Mutating a minibinder against a MarR family transcriptional regulator

Target, a MarR family transcriptional regulator from Natronomonas (possibly one domain of it): MSTDDPVELGVQLLARLEHAELSLPELIDRIETVSTHPETTRAILEEAERRGHISRDGETVKPVSGQFLSFESEVVTRGGEFECRRCGASISTGYFMKLEAGEHGPFGSSCIRKVTGRE

Starting minibinder, 72 residues and the first template: SLNELTRFVDEQGRRVARGERRGGPTKAELRRIIRELNRQRERGKREGTIDLLTIEQYRHTIERARRLLRAL

The predicted pose of the binder on its target:
């Protein structure tokens, strides 16, 4: 693991979301693929909001960056034995997001689409 | 606290996912933790001492704990 800053990784994830709108529970689901630690989750949300990657109104959150992840160039696939970071399922192909702060994954193919909002 | 209970649930979840059977949580322990998390969340909501994010963090930890309980 090359990433020592889960807050930065989480903030970068939130900058790449494609959803028009998320509920707060849905946003936390994405953040928790990075860290489930409550203090880290709060730091990610607050910093992403401060940087203008998301806009929050109560329980409604809107990603605002528009810097969608290119699945052709910013997602790497690897064969192996993995656990999906979103759902915990065993998978033989892991999908990893190439974020500036580091790679984020593995995910199953359906889960990476759900996390980013491409579904 | 939410932090401590979350750390416990997630650590036990990782141990179960690795196939570690000895030293893991019992169903009774997880049920007690779920009850305590619910109690803390409801008290915080009633007394106005926790914000929306914290309320949702409780909900997410409870759901992970329930999922772990079903896997045992």
């Amino acid at each position: 693991m090359s990433t020592d800053d889960p807050v930065e990784l989480g903030v970068q994830l939130l900058a790449r979301l494609e959803h028009a709108e998320l509920s707060l529970p849905e946003l936390i689901d994405r953040i928790e693929t990075v860290s489930t630690h409550p203090e880290t989750t709060r730091a990610i949300l607050e910093e992403a909001e401060r940087r203008g990657h998301i806009s929050r109104d109560g329980e409604t959150v809107k990603p605002v960056s528009g810097q969608f992840l290119s699945f052709e160039s910013e997602v790497v696939t690897r064969g192996g034995e993995f656990e999906c970071r979103r759902c915990g399922a065993s998978i033989s192909t892991g999908y990893f997001m190439k974020l500036e702060a580091g790679e984020h994954g593995p995910f199953g193919s359906s889960c990476i689409r759900k996390v980013t909002g491409r579904e | 606290s939410l932090n401590e209970l979350t750390r416990f649930v997630d650590e036990q979840g990782r141990r179960v996912a690795r196939g570690e059977r000895r030293g893991g949580p019992t169903k009774a322990e997880l049920r007690r933790i779920i009850r305590e998390l619910n109690r803390q969340r409801e008290r915080g909501k009633r007394e106005g001492t926790i914000d929306l994010l914290t309320i949702e963090q409780y909900r997410h930890t409870i759901e992970r704990a329930r999922r772990l309980l079903r896997a045992l």

Every structure and every verdict below was computed, and no affinity was measured, so each result is a prediction about binding.

1. The first mutant carried a single mutation, H60->R, in helix 3 of the binder. In the template, H60 lay against P25, I28 and E32 on the target's helices. Predicted binding was far stronger, and the mutant became the new template. R60 kept its contact with I28 and E32 and added a salt bridge with E32, while the contact with P25 dropped out. The likely reason is charge: arginine is long and positive, which suits an acidic target residue better than histidine, which is usually neutral.

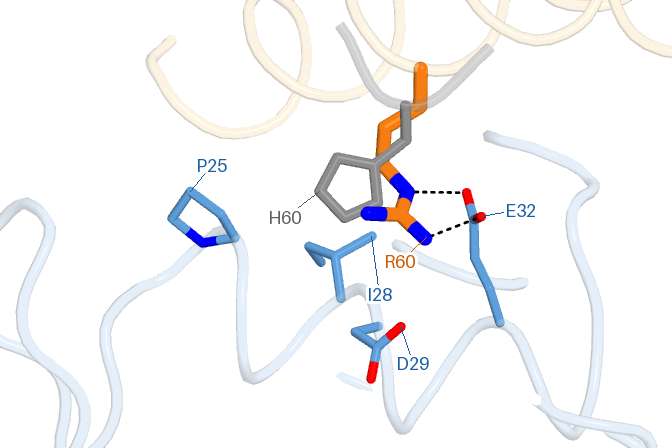
Binder mutation H60->R, with the old side chain in gray, the new one in orange and target residues P25, I28, D29 and E32 in blue. In every panel, a dashed line is a polar contact in that particular model; only those that persist from model to model count as bonds in the text.

2. The next mutant combined R7->A + L52->I + L53->Q. R7, in helix 1, hydrogen-bonded to target H37 and lay against it. L52, in helix 3, touched G58 and E59 in a target loop, and its neighbor L53 sat among I28, R42 and L45. The predicted effect was strongly negative, so the template stayed as it was. The model gave no reliable placement for this mutant, so its new contacts cannot be read. One plausible contributor is polar glutamine replacing leucine beside nonpolar I28 and L45, but the three mutations were not separated.

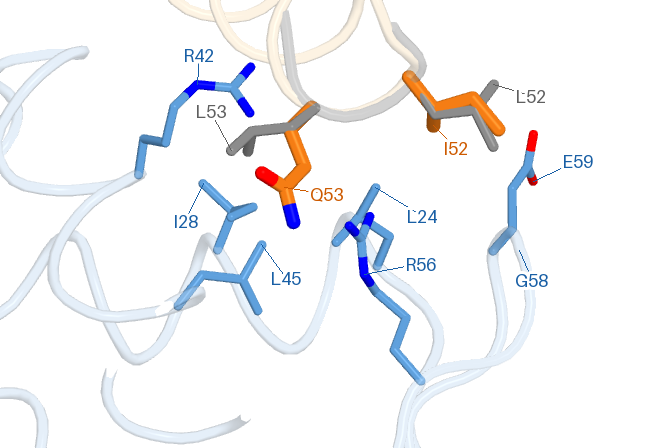
Binder mutations L52->I and L53->Q laid onto the template's pose, near target residues L24, I28, R42, L45, R56, G58 and E59.

3. This mutant changed one residue, R64->Y, in helix 3. R64 formed a salt bridge with target E32 and rested against T36, in the loop that follows. Predicted binding was weaker, and the template was kept. Y64 still hydrogen-bonded to E32, but the contact with T36 was gone. Tyrosine is neutral, so the probable cost was the loss of a charge pair with E32.

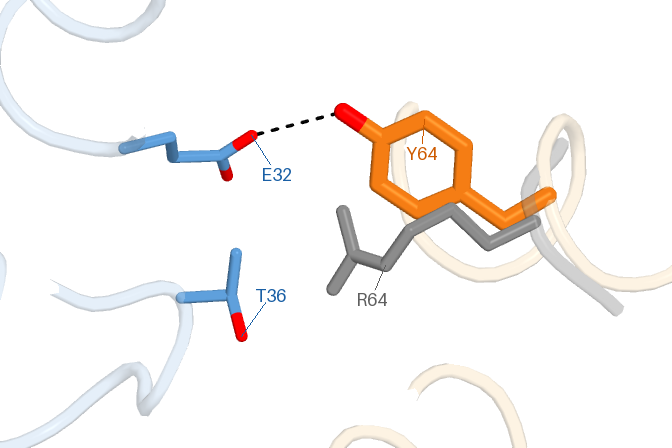
Binder mutation R64->Y beside target residues E32 and T36.

4. Three helix 3 mutations came together here: L52->A + T54->H + R64->H. L52 touched target G58 and E59, T54 hydrogen-bonded to R42, and R64 held its salt bridge with E32 and its contact with T36. The combination was computed to be highly unfavorable, and the template did not change. A52 kept only E59, and H54 still hydrogen-bonded to R42, but H64 had no lasting contact with the target. Losing the charged contact at 64 may have mattered most, though this mutant alone cannot show it.

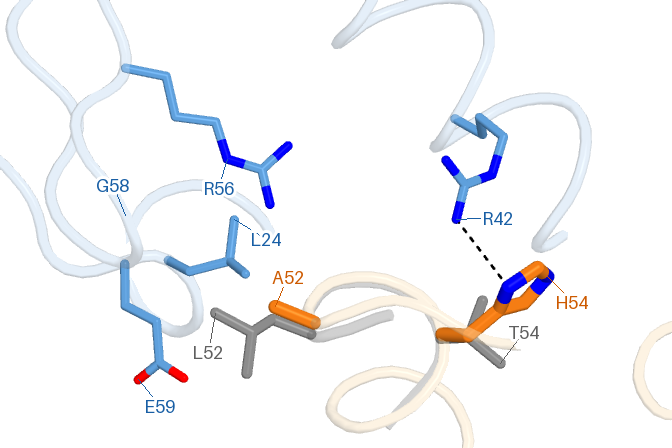
Binder mutations L52->A and T54->H near target residues L24, R42, R56, G58 and E59.

5. The mutation K27->R was made in helix 2, where K27 had no lasting contact with the target. Predicted binding was essentially unchanged, and the template stayed. R27 made no lasting contact either. Swapping one positive side chain for another away from the interface would be expected to do little.

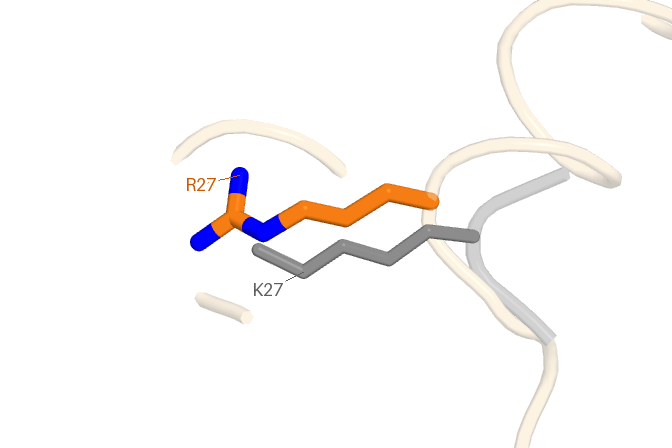
Binder mutation K27->R, with no target residue close enough to be drawn.

6. T54->Y was tested alone. T54, in helix 3, hydrogen-bonded to target R42. The predicted effect was negative, and the template was retained. Y54 lost the hydrogen bond and kept only a faint contact with R42. A large aromatic ring may simply have been too bulky for a place that threonine filled neatly.

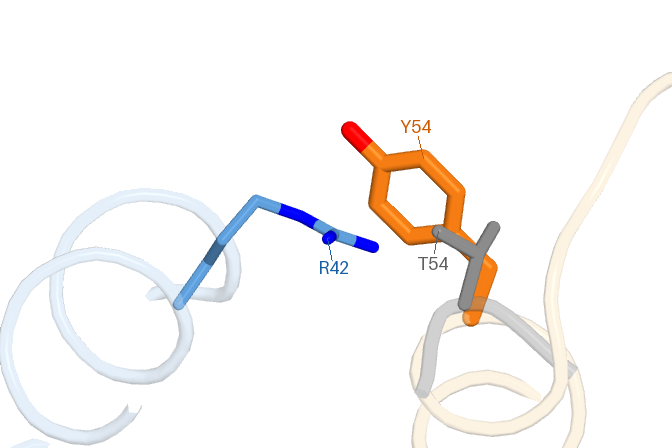
Binder mutation T54->Y beside target residue R42.

7. L52->A was now made by itself, removing most of the side chain that touched target G58 and E59. It was computed to be neutral, leaving the template in place. A52 made only slight contact with L24 and E59, so the leucine's contact seems to have counted for little in the prediction. This also makes L52->A an unlikely main cause of the fourth mutant's poor result, and points to T54->H, R64->H or the two together.

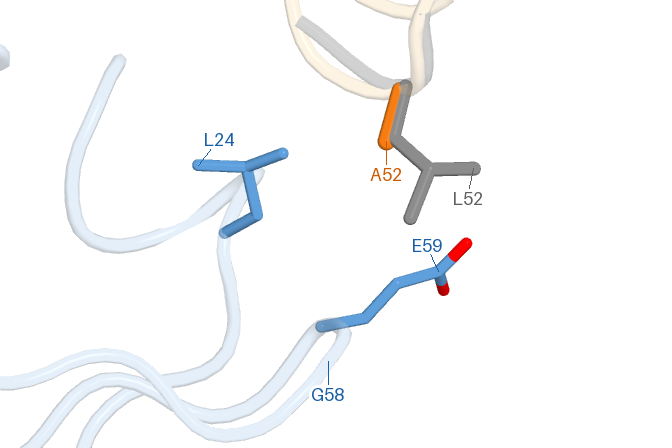
Binder mutation L52->A near target residues L24, G58 and E59.

8. This mutant joined D10->Q + E56->M + Q57->N. D10, in helix 1, hydrogen-bonded to target T36. In helix 3, E56 touched P25, while Q57 lay against P38 and hydrogen-bonded to its backbone. Predicted binding was far weaker, and the template was unchanged. Q10 reached E32 with a hydrogen bond and still touched T36, and M56 gained contacts with L24 and E59. N57 kept its contact with P38 but lost the hydrogen bond, perhaps because asparagine is shorter. Elsewhere, L52 lost G58 and R64 lost T36. Gains and losses were mixed, and the contacts do not say which mutation did the harm.

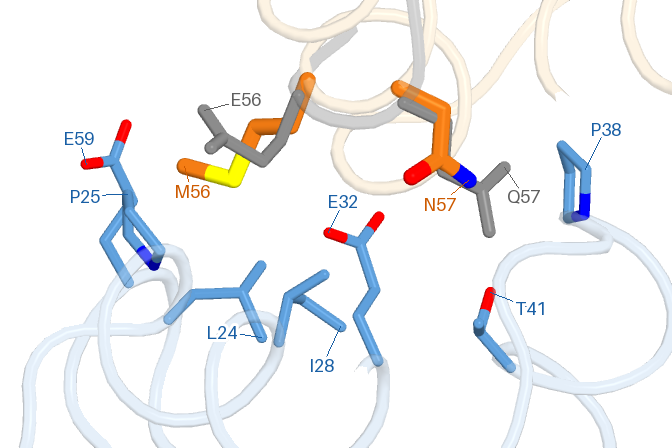
Binder mutations E56->M and Q57->N near target residues L24, P25, I28, E32, P38, T41 and E59.

9. The mutations L52->Q + L53->A + R60->H followed, all in helix 3. L52 touched target G58 and E59, L53 sat among I28, R42 and L45, and R60 held I28 and its salt bridge with E32. The predicted effect was strongly negative, so the template stood. No dependable pose came out, and the new contacts are unknown. Returning position 60 to histidine gave up the arginine's charge, a likely part of the loss given the first mutant, while the share due to L53->A remains open.

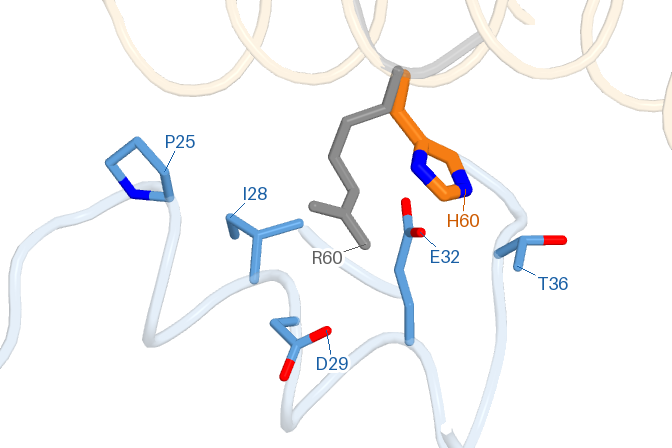
Binder mutation R60->H laid onto the template's pose, near target residues P25, I28, D29, E32 and T36.

10. Here the mutant was L2->I + E56->D + Q57->V. L2, in helix 1, and Q57, in helix 3, both lay against target P38, with Q57 also hydrogen-bonding to its backbone. E56 touched P25. The mutant was computed to be far less favorable than the template, which remained. Its pose was too uncertain to interpret. Valine cannot make the side-chain hydrogen bond that glutamine made, which may have contributed, but the mutations were not tested apart.

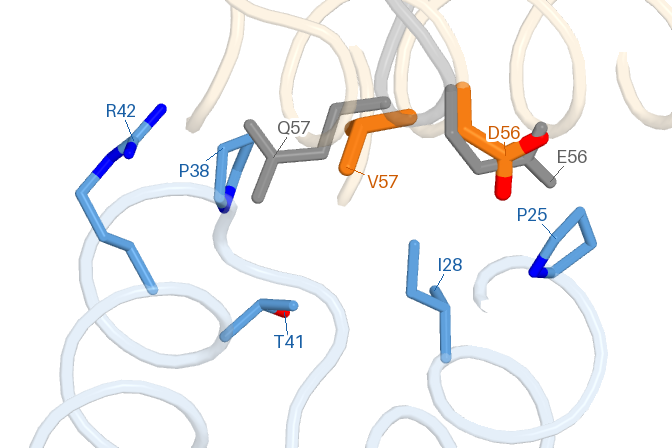
Binder mutations E56->D and Q57->V near target residues P25, I28, P38, T41 and R42.

11. The mutant L2->I + R60->A + R64->S altered one helix 1 residue touching target P38 and two helix 3 arginines, each in a salt bridge with E32. R60 also touched I28, and R64 also touched T36. Predicted binding was much weaker, and the template carried on. The model could not place the mutant with confidence. Two positive charges facing E32 had been removed at once, which is the most likely reason.

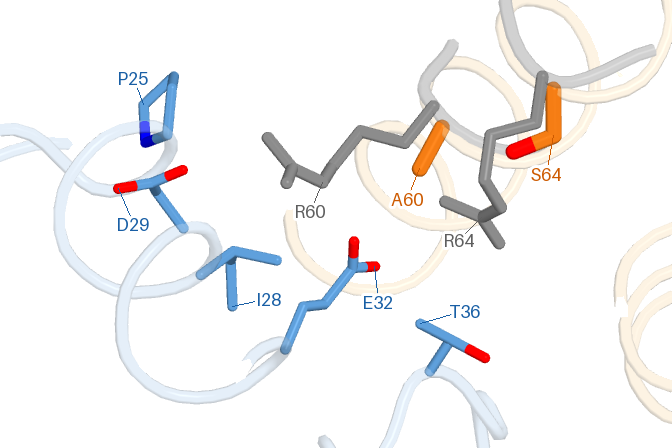
Binder mutations R60->A and R64->S laid onto the template's pose, near target residues P25, I28, D29, E32 and T36.

12. T54->Q returned to the helix 3 residue that hydrogen-bonded to target R42. No real change in binding was predicted, and the template was kept. Q54 made only a slight contact with R42 and no hydrogen bond. Losing that bond therefore does not explain the tyrosine result at this position. The bulk of the aromatic ring remains the better guess.

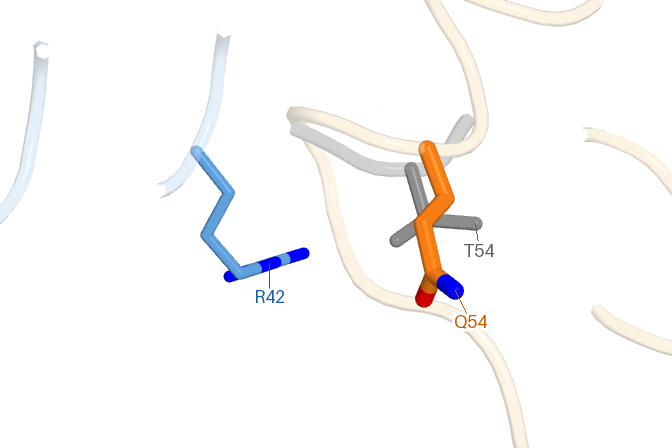
Binder mutation T54->Q beside target residue R42.

13. This mutant combined N3->E + L52->D + E63->R. N3, in helix 1, hydrogen-bonded to target E39, and L52 touched G58 and E59. E63, in helix 3, had no lasting contact. Predicted binding came out level with the template, which stayed. E3 lay against E39 and hydrogen-bonded to its backbone, although the two negative side chains were close. D52 likewise sat near negative E59, and R63 touched nothing steadily. The contacts do not explain why these like charges carried no visible cost.

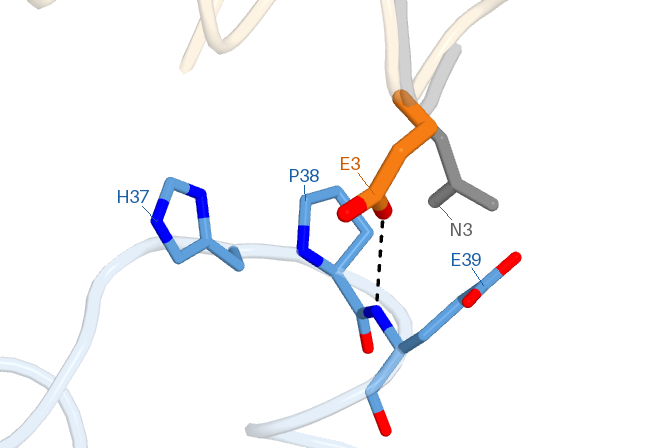
Binder mutation N3->E near target residues H37, P38 and E39.

14. N3->E appeared again, now with R18->E + A28->E. N3 hydrogen-bonded to target E39, while R18 in helix 1 and A28 in helix 2 had no lasting contact. The mutant was computed to be neutral, and the template did not move. E3 touched P38 and E39 and again hydrogen-bonded to the E39 backbone, which may have offset the nearby like charge. E18 and E28 stayed clear of the target.

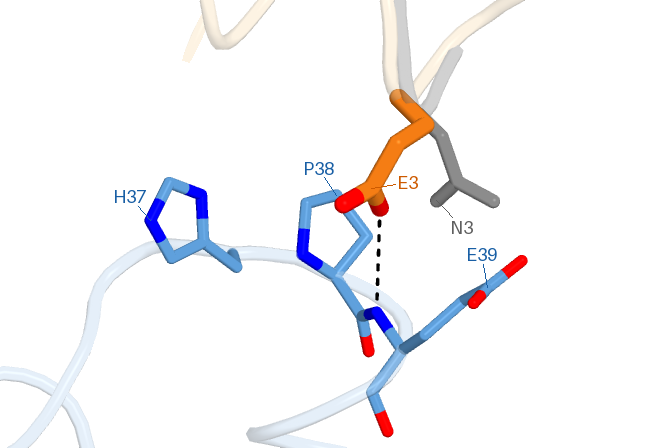
Binder mutation N3->E, from the mutant that also carried R18->E and A28->E, near target residues H37, P38 and E39.

15. The set D10->S + L52->F + E56->Y came next. D10 hydrogen-bonded to target T36, L52 touched G58 and E59, and E56 touched P25. The predicted effect was strongly negative, leaving the template as it was. S10 kept the hydrogen bond to T36, F52 touched L24, P25 and E59, and Y56 touched P25 and I28. R60, however, lost I28. Two large aromatic side chains may have crowded this surface, since more contact at 52 and 56 did not bring a better prediction.

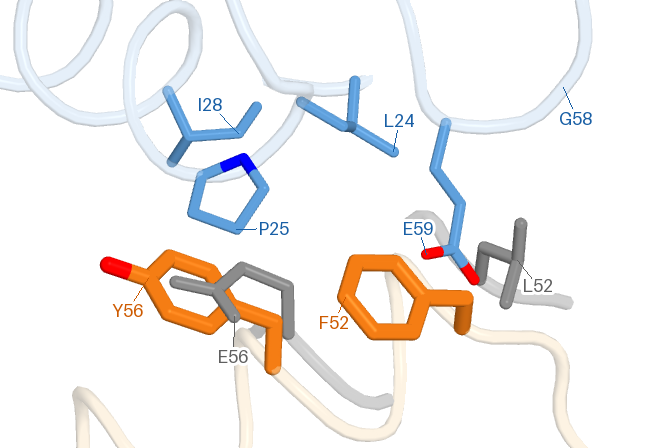
Binder mutations L52->F and E56->Y near target residues L24, P25, I28, G58 and E59.

16. L52->F + L53->F + R64->N put two aromatics side by side in helix 3 and removed a charge. L52 touched target G58 and E59, L53 sat among I28, R42 and L45, and R64 held E32 and T36. Predicted binding was far weaker, and the template persisted. No trustworthy pose was obtained. Asparagine cannot form the salt bridge with E32, a probable part of the loss, but the phenylalanines cannot be cleared or blamed separately.

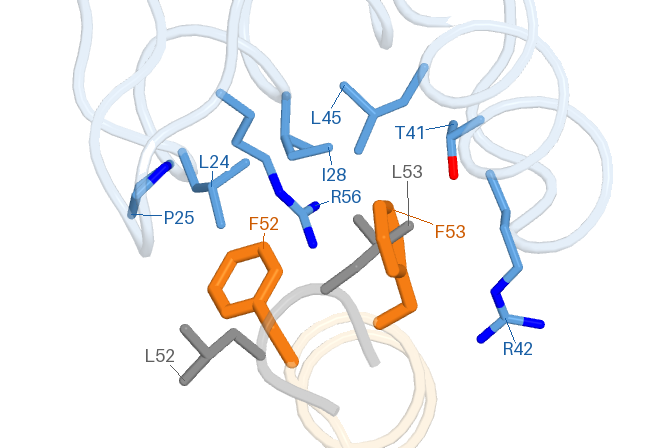
Binder mutations L52->F and L53->F near target residues L24, P25, I28, T41, R42, L45 and R56.

17. The mutant T6->S + Q57->L + T61->V changed one residue in helix 1 and two in helix 3. T6 lay against target P38. Q57 did too, with a hydrogen bond to the P38 backbone, and T61 had no lasting contact. Predicted binding was stronger, and all three mutations passed into a new template. S6 kept P38, L57 touched P38 and T41, and V61 brushed P38. R64 gained a hydrogen bond to the T36 backbone but lost its packing there, and N3 lost its hydrogen bond to E39. Nonpolar leucine probably suits the proline surface, though the gain belongs to the trio.

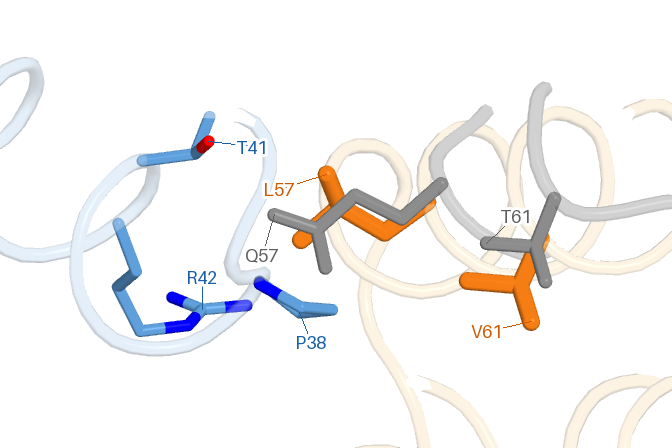
Binder mutations Q57->L and T61->V near target residues P38, T41 and R42.

18. E63->R was tested alone in this new template, where E63 had no lasting contact. The predicted change was negligible, so the template was kept. R63 made a slight contact with target E32. Opposite charges should attract, but so light a touch apparently added nothing measurable to the prediction.

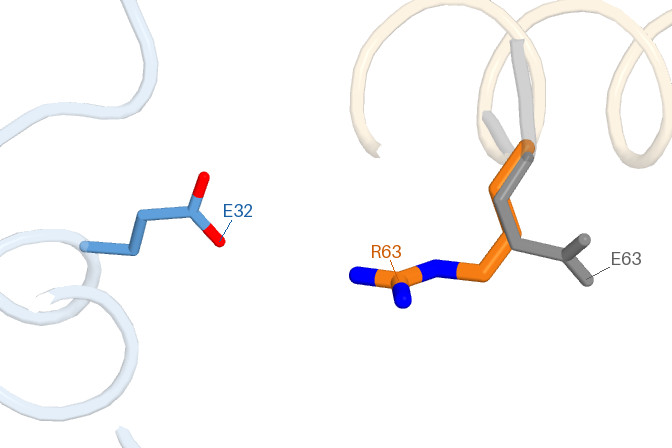
Binder mutation E63->R beside target residue E32.

19. The mutant S6->D + D10->E + E56->D altered three positions. S6 lay against target P38, D10 lightly touched T36 and H37, and E56 touched P25 and I28. The combination was computed to be far less favorable, and the template was retained. The model settled on no reliable pose. A charged aspartate is a poor match for nonpolar P38, and may have hurt at position 6, but no single mutation can be held responsible.

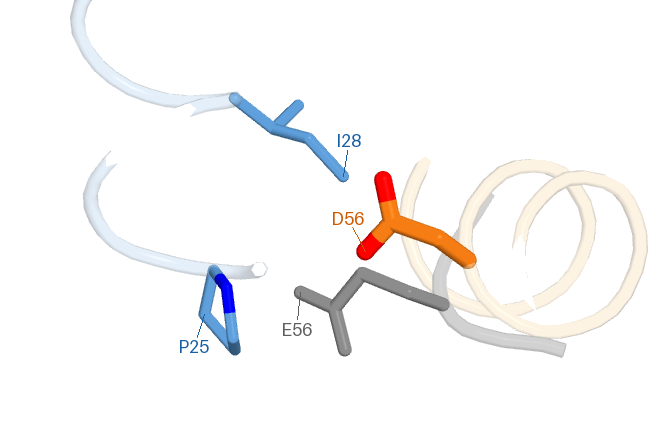
Binder mutation E56->D laid onto the template's pose, near target residues P25 and I28.

The best design overall was therefore the seventeenth mutant, carrying T6->S, Q57->L, H60->R and T61->V. Its binding was predicted to be far stronger than that of the starting design.

Final minibinder: SLNELSRFVDEQGRRVARGERRGGPTKAELRRIIRELNRQRERGKREGTIDLLTIELYRRVIERARRLLRAL

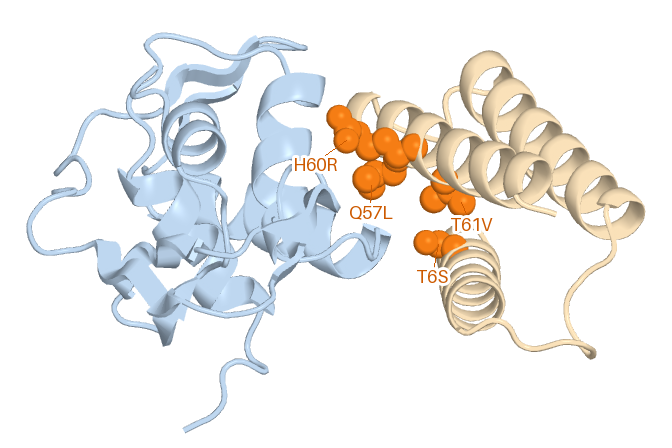
The whole final complex, with the target in pale blue, the binder in pale orange and the side chains that differ from the start shown as orange spheres.

What this target wants from a binder, according to the predictions, is positive charge in front of its acidic helix. Arginine at 60 had the clearest support: it was far better than histidine when changed alone, and in the final model it paired with both D29 and E32. Arginine at 64 was favored too. Tyrosine there was worse on its own, and histidine, serine and asparagine appeared only in mutants that fared far worse.

Around P38, the predictions favored small or nonpolar side chains: L2, S6 and L57. The evidence for S6 and L57 comes from one combined mutant, and isoleucine at 2 was tried only in failing combinations. Leucine at 53 faced I28, R42 and L45, and every mutant that replaced it was predicted to be far weaker, always alongside other changes. E56 is a similar case: methionine, tyrosine and aspartate all appeared in poor combinations, so keeping glutamate is the cautious choice.

Other positions were more forgiving. At 54, threonine or glutamine served equally well near R42, while tyrosine was worse. At 52, alanine alone cost nothing, and aspartate was harmless in a combination. Glutamate at 3 was tolerated twice, and changes at 18, 27, 28 and 63, which had little or no contact, did little.

The predictions advise against removing the arginines that face E32, against adding bulky aromatics in helix 3 without testing them singly, and against counting contacts as proof of gain.